# Tuning a nanobody against a DUF503 protein

The target was a DUF503 domain-containing protein from Pseudomonadota. The modelled site combined a helix rich in charged and polar residues with neighbouring, largely hydrophobic strands.

Target sequence: MPFSRIDNLPEGTLDADVWVAVVSLHLPEAQSLKGRRALVHPIVERAAKAGFAAADLSKGDRWQRAELAFAAVGRPGSGLKDRLSLFVDDLSRDPRLALLDVALEER

Starting nanobody: QVQLQESGGGLVQAGGSLRLSCAASGNISLDMTMGWYRQAPGKEREFVAGIRYGNTKYADSVKGRFTISRDNAKNTVYLQMNSLKPEDTAVYYCAAIDIAEFRTYWGQGTQVTVSS

Predicted starting complex, target first:
């Protein structure tokens, strides 16, 4: 059996859950690309503080739209999906934002 | 599974009104965000209105003219559209967003046509 750096252990003992949530937002108060960045930057900082990696996937000329990805890794059964959904739920309550779509991508 | 069925679309003259309905069935949850989206020919689907726990949000283009409401007993969401303009012509889609499961459910759409 070919050796890999981690794969020699029993199945499930080294498994990690990796969750990537993609969230589409409407930003009615954004009036420029700078205005969008000013709304998105605090969201990215909140994600980092909550223990998530975040990426701004937004297209350049649609300043009232944001496409954000949030990623987390953890043990199976550690409640990672729930923690991520609570973060998105808290984000959805911001009156400056409207949630357009949510999707989960397993990696 | 959640199934959404839109109704109430049709042809109306500018300045007129329509009320869209979206009946939800299946494993629907009260904490889901319900919303209306629209797509005109050759354009991307755009947000119109959303509701969760009685809190509403609207696109700037429809504020003051459209009202979203929800009847939890009937699992139905409504879009009251007043002062309709030709620019409102589109297929209107109902959606349910399940944040806990990271899933969005879509209806089949209902056509709204506003003639001048």
């Amino acid at each position: 059996m070919p050796f890999s750096r981690i794969d020699n252990l029993p199945e499930g003992t080294l498994d990690a859950d990796v969750w990537v949530a993609v969230v589409s937002l409407h930003l009615p108060e954004a009036q420029s690309l700078k205005g969008r960045r000013a709304l998105v930057h605090p969201i990215v900082e909140r994600a980092a503080k909550a223990g998530f990696a975040a990426a701004d996937l937004s297209k350049g000329d649609r300043w009232q739209r944001a496409e954000l990805a949030f990623a987390a890794v953890g043990r199976p059964g550690s409640g990672l999906k729930d923690r991520l959904s609570l973060f998105v739920d808290d984000l959805s309550r911001d009156p400056r934002l409207a949630l357009l779509d949510v999707a989960l991508e397993e990696r | 599974q959640v199934q959404l069925q839109e109704s109430g679309g049709g042809l109306v003259q500018a300045g007129g009104s329509l009320r869209l309905s979206c009946a939800a069935s299946g494993n629907i949850s009260l904490d889901m965000t319900m919303g209306w989206y629209r797509q005109a020919p050759g354009k991307e689907r755009e947000f119109v209105a959303g509701i969760r726990y009685g809190n509403t949000k609207y696109a700037d283009s429809v504020k003051g003219r459209f009202t979203i409401s929800r009847d939890n007993a009937k699992n139905t969401v409504y879009l009251q559209m007043n002062s309709l303009k030709p620019e409102d012509t589109a297929v209107y889609y109902c959606a349910a967003i399940d944040i806990a499961e990271f899933r969005t459910y879509w209806g089949q759409g209902t056509q709204v046509t506003v003639s001048s």

Structures were predicted, and every effect on binding was a model's judgement of the interface, not a measurement. Each variant was built on, and compared with, the best design so far, called the template.

At the start, the nanobody's CDR3 laid Ile97, Ile99 and Phe102 across the target's helix and strands. In CDR2, Arg52 reached the helix and Lys57 hydrogen-bonded to the backbone of the following loop. Framework residues Tyr37 and Phe47 covered target Leu100, while Glu44 paired with target Arg62.

## CDR3 against the target helix

The first variant, F102R, was far less likely to bind, by the model. The binder's Phe102 had nestled among target Ala21, Lys81, Leu84, Ser85, Val88, Ala103 and Leu104, and with arginine there the nanobody could not be placed reliably. This mostly nonpolar pocket probably could not compensate for burying a charge, particularly beside the target's positive Lys81.

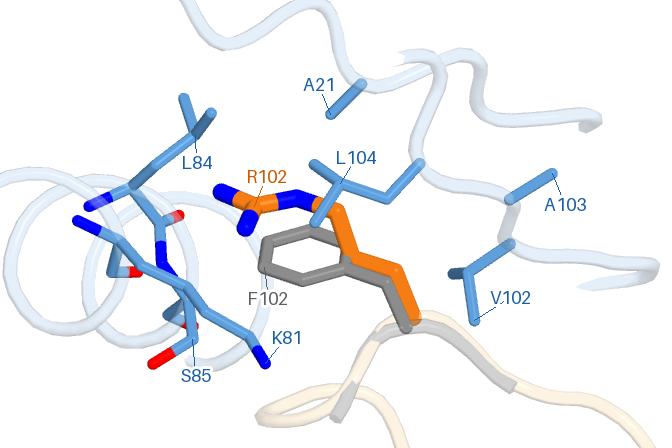
F102R laid onto the template's pose, with the old side chain in gray, the new one in orange and target residues, including Lys81, Leu84 and Leu104, in blue. Only one of the repeated predictions is pictured each time, with dashes for its possible hydrogen bonds; the text follows the consensus of the predictions, so the two can differ.

I99V left predicted affinity about the same, and the template was kept. The binder's Ile99 had touched target Ser85, Val88, Asp89 and Leu99; valine, one carbon smaller, held the helix but no longer reached Leu99. Binder Arg52 also lost its hydrogen bond to target Ser92, and binder Tyr37 moved its bond from the backbone of target Leu100 to that of Leu99. A small branched side chain seemed sufficient.

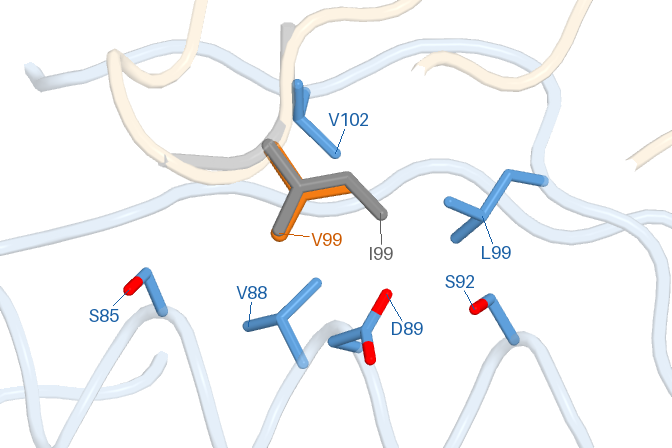
I99V with target Ser85, Val88, Asp89 and Leu99.

A100D was predicted to be harmless but offered no advantage, so it was not adopted. Both alanine and aspartate only grazed target Lys81 and Ser85, which suggests that the charge was too peripheral to matter. Elsewhere, binder Tyr37 made the same backbone switch and Glu44 gained a salt bridge to target Arg65, without evident benefit.

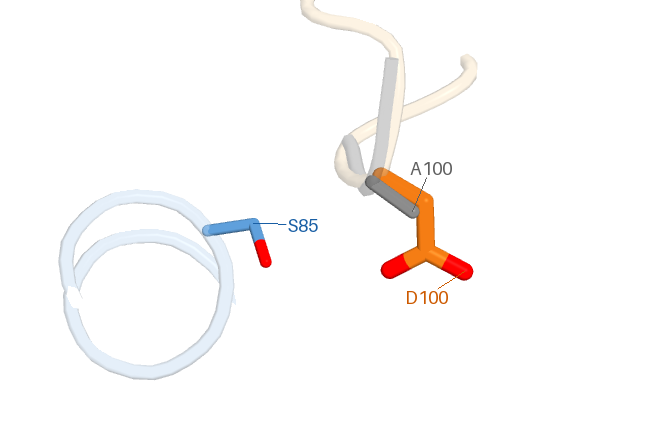
A100D beside target Ser85.

With I99K, predicted affinity fell steeply. The isoleucine had rested against target Val88 and Leu99, whereas the lysine variant gave no dependable complex. Although target Asp89 was nearby, the cost of stripping water from a charged amine probably outweighed any pairing.

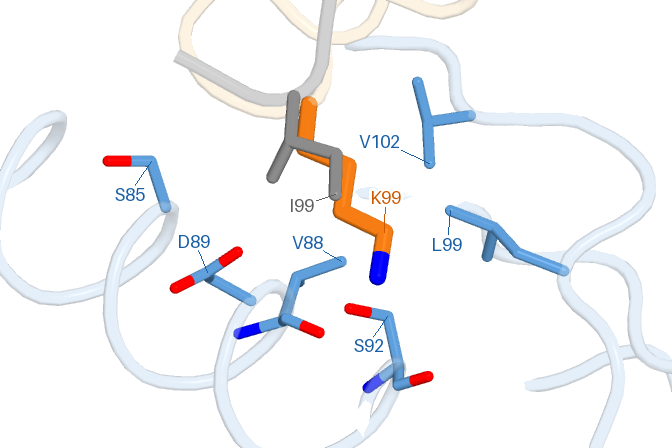
I99K overlaid on the template's pose, near target Val88, Asp89 and Leu99.

I99W underperformed badly in silico, and the model settled on no convincing arrangement. Tryptophan is hydrophobic but much bulkier than the isoleucine that had fitted between target Val88 and Leu99. Together with valine and lysine, it pointed to a snug space for a compact, nonpolar side chain.

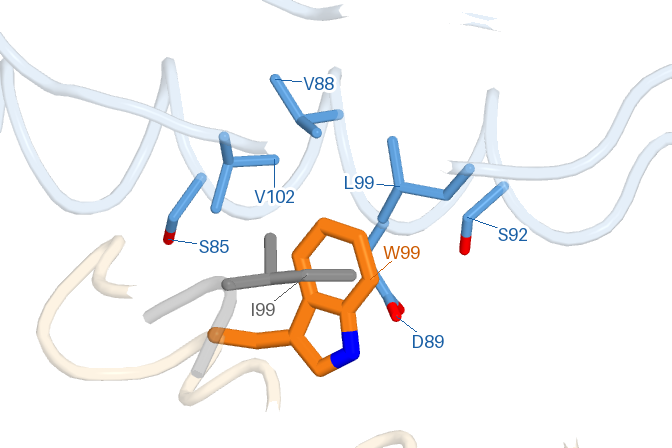
I99W overlaid on the template's pose, among target Ser85, Val88, Asp89 and Leu99.

## CDR2 at the helix end and CDR3 along the strand

R52Q raised predicted affinity and became the template. In CDR2, Arg52 had formed a salt bridge with target Asp89 and a hydrogen bond with Ser92; glutamine hydrogen-bonded to both. Binder Phe102 also picked up target Val102, and Tyr37 shifted to the backbone of target Leu99. The shorter, neutral amide may have preserved the polar links while removing a positive charge near target Arg93. A salt bridge is not automatically the best use of a position.

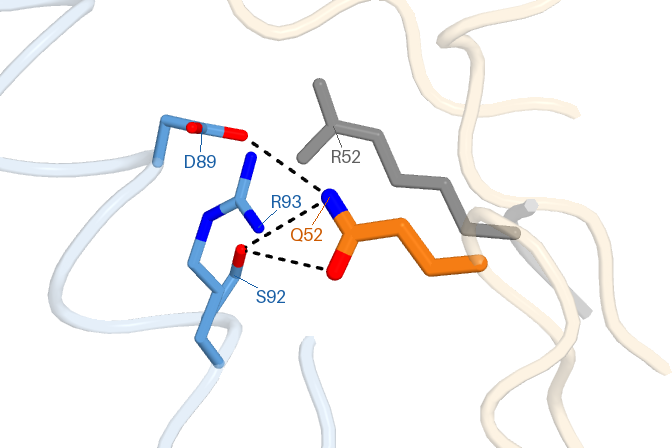
R52Q facing target Asp89, Ser92 and Arg93.

F102L+T104S was predicted to be very harmful. In the template, binder Phe102 filled the pocket around target Leu84 and Leu104, and binder Thr104 hydrogen-bonded to target Asp101. The variant had no trustworthy binding mode. Both substitutions trimmed CDR3 side chains, but this pair alone could not show which mattered.

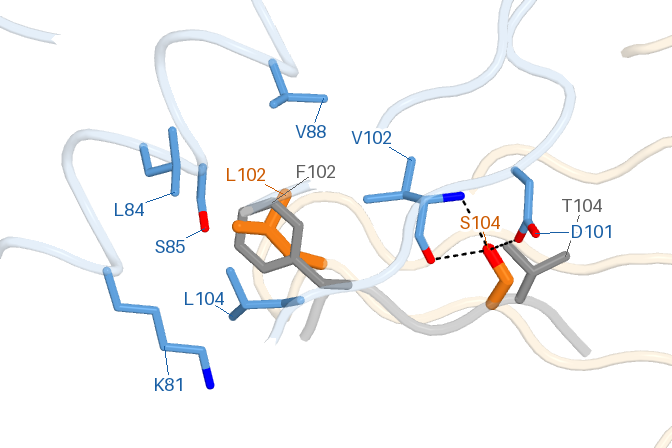
F102L+T104S with target Leu84, Val88, Asp101 and Leu104.

I97L+T104S made the nanobody less likely to bind, by the model. Binder Ile97 had lain on target Leu99, Leu100 and Val102, while leucine touched Leu99 and Asp101. Serine kept the hydrogen bond to target Asp101 and added one to the Val102 backbone, but binder Gln52, Lys57 and Phe102 lost contact with target Ser92, Leu97 and Val102, respectively. Removing these beta-branched side chains may have loosened the fit along the strand.

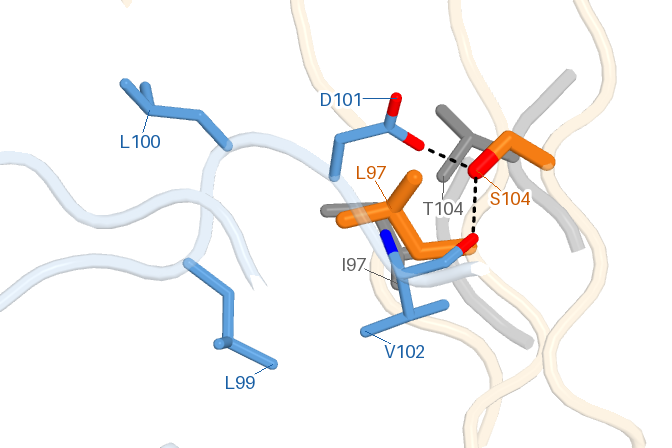
I97L+T104S along target Leu99, Leu100, Asp101 and Val102.

For Y53F+F102Y, predicted affinity dropped sharply. Binder Tyr53 had leaned on target Arg93 and Phe102 had occupied the pocket, but the variant's placement was too uncertain to read new contacts. Burying a hydroxyl in a nonpolar pocket is a plausible cost, although the hydroxyl removed from CDR2 could also have contributed.

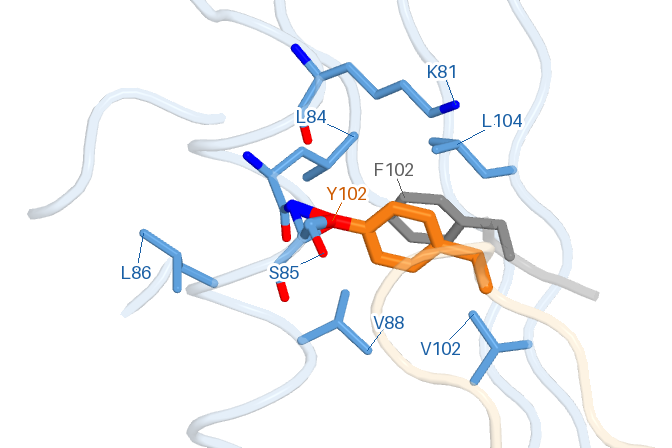
The F102Y substitution among target Lys81, Leu84, Val88 and Leu104.

E101F+R103W fell far short of the template in silico. Binder Glu101 had made a salt bridge with target Lys81, while binder Arg103 only brushed target Val102. No credible complex emerged with both replaced by aromatics. The missing salt bridge, the added bulk or a reshaped CDR3 could each have been responsible.

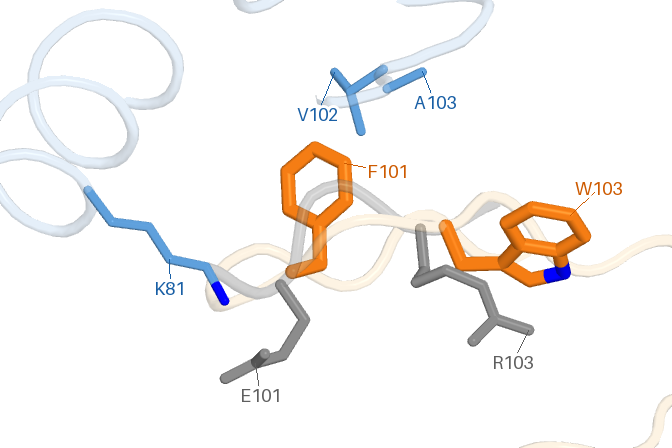
E101F+R103W superimposed on the template's pose, near target Lys81, Val102 and Ala103.

I28P+Y53D outperformed the template in silico, and both substitutions were carried forward with R52Q. Where binder Tyr53 had simply rested on target Arg93, aspartate formed a salt bridge, and binder Gln52 now touched that arginine too. Position 28 in CDR1 had no persistent target contact before or after. Charge pairing is the more visible explanation, but proline might have helped by stiffening its loop.

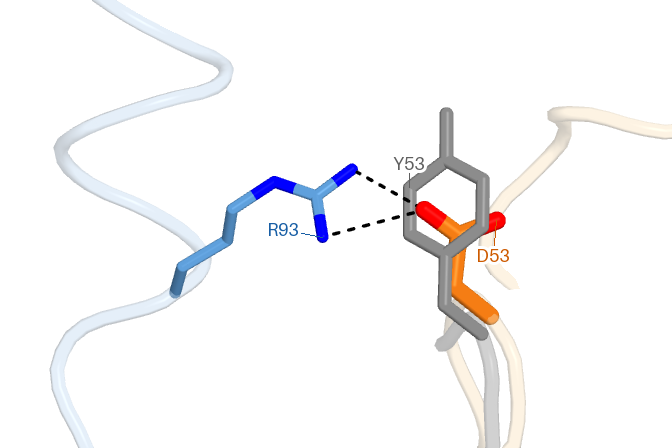
The Y53D substitution next to target Arg93.

## The pocket, the strand and their polar borders

On its own, F102L left predicted affinity essentially unchanged, and phenylalanine stayed. Leucine kept most of the pocket, giving up target Lys81 and Ala103 while reaching Val88. Binder Tyr37 and Gln52 lost hydrogen bonds to target Leu99 and Asp89, respectively, and Ile97 slipped off target Val102. The pocket apparently needed a nonpolar occupant more than an aromatic ring.

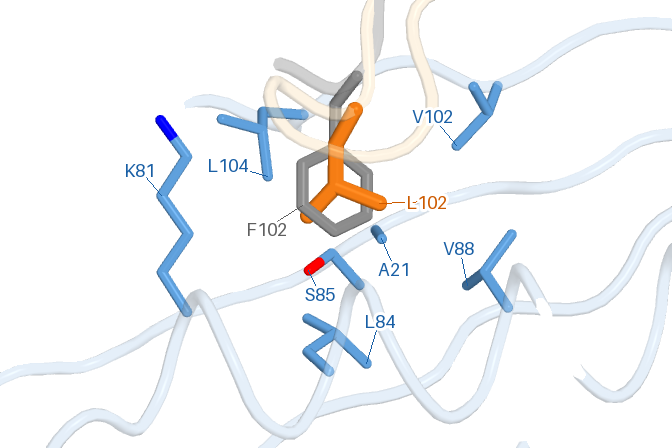
F102L surrounded by target Ala21, Leu84, Val88, Val102 and Leu104.

T104S alone was predicted to be harmful. The contacts did not explain this, since threonine and serine both hydrogen-bonded to target Asp101 and the Val102 backbone. Threonine's branching may have helped hold CDR3 in an extended shape. Serine thus became a suspect in the earlier pairs containing it, though those used a different template.

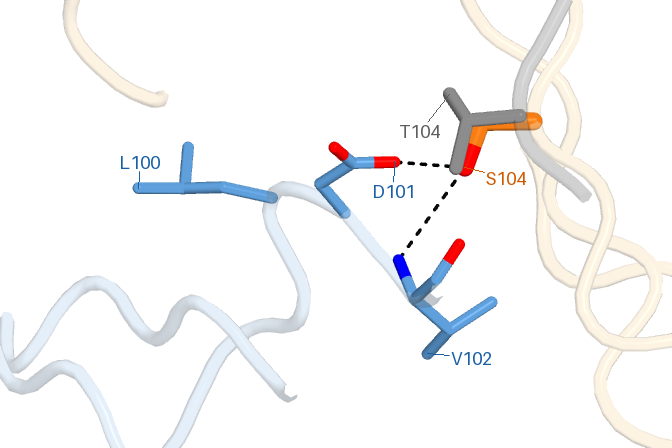
T104S beside target Leu100, Asp101 and Val102.

D53N+E101D lowered predicted affinity. The binder's shortened residue 101 still paired with target Lys81, but Asn53 lost the salt bridge to target Arg93, and binder Gln52 let go of target Asp89 and Arg93. These losses suggested that the charge at position 53 mattered, although neither substitution was tested alone.

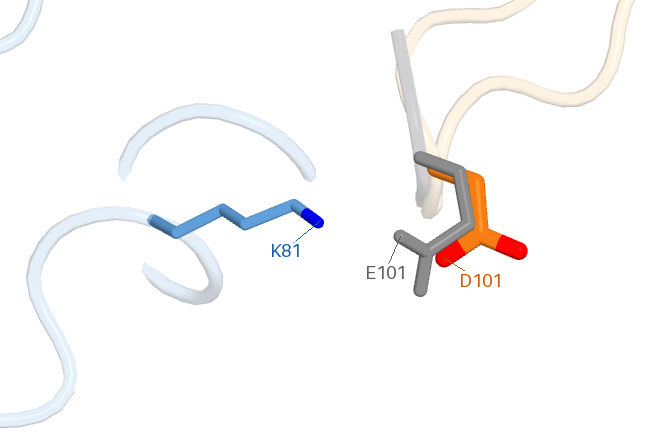
The E101D substitution opposite target Lys81.

T33I was predicted to be helpful and joined the template. In CDR1, Thr33 had made no lasting target contact, whereas isoleucine reached target Leu99, already flanked by binder Ile97 and Ile99. Enlarging this hydrophobic cluster probably outweighed the loss of binder Tyr37's hydrogen bond to the target Leu99 backbone.

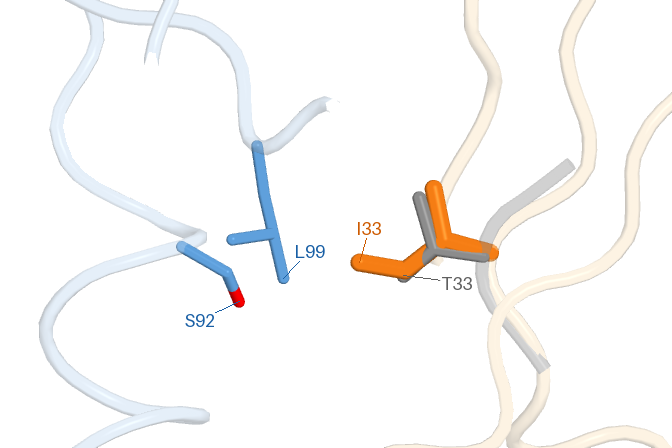
T33I near target Ser92 and Leu99.

With T104E, the nanobody was less likely to bind, by the model, so threonine was retained. Its hydrogen bond to target Asp101 gave way to a close approach between negative charges, which presumably repelled each other.

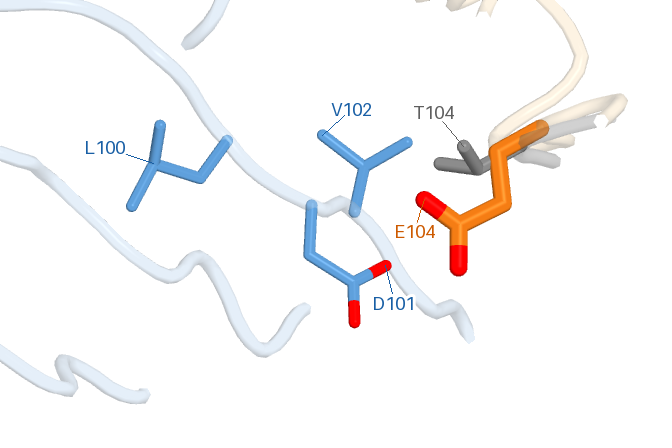
T104E alongside target Leu100, Asp101 and Val102.

## The whole interface

The best design carried I28P+T33I+R52Q+Y53D. It far outperformed the starting nanobody in silico, with a confidently predicted interface and an unchanged CDR3 sequence.

Final nanobody: QVQLQESGGGLVQAGGSLRLSCAASGNPSLDMIMGWYRQAPGKEREFVAGIQDGNTKYADSVKGRFTISRDNAKNTVYLQMNSLKPEDTAVYYCAAIDIAEFRTYWGQGTQVTVSS

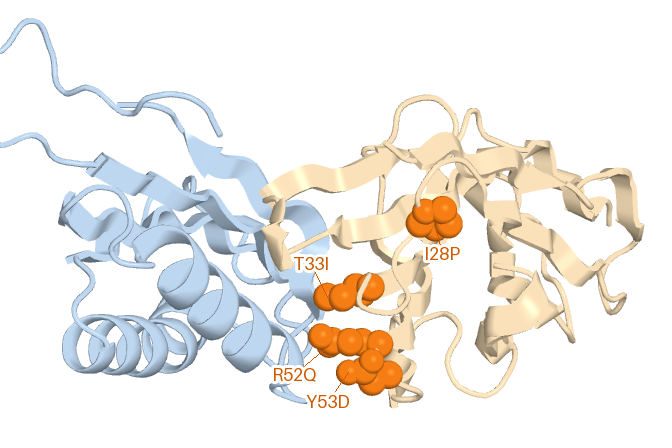
The final complex, with the target in pale blue, the binder in pale orange and the side chains that differ from the start as orange spheres.

The predictions favored a closely fitted hydrophobic centre. On the binder, that meant isoleucines at 33 and 97 over target Leu99, isoleucine or valine at 99 against the helix, and phenylalanine at 102 in the pocket, where leucine was tolerated as a single substitution. Framework Tyr37, Glu44 and Phe47 and CDR2 Lys57 supplied further contacts but were never varied.

Around that centre, the model preferred matched polar partners: a neutral amide at binder 52 for target Asp89 and Ser92, acids at binder 53 and 101 for target Arg93 and Lys81, and threonine at binder 104 for target Asp101. The contribution of binder Pro28 remained unresolved.

The predictions argued against positive charge at binder 99 or 102, a bulky ring at 99, and serine or glutamate at 104. Leucine at 97, tyrosine at 102 and aromatics at 101 and 103 also warranted caution, although each was tested only as part of a pair.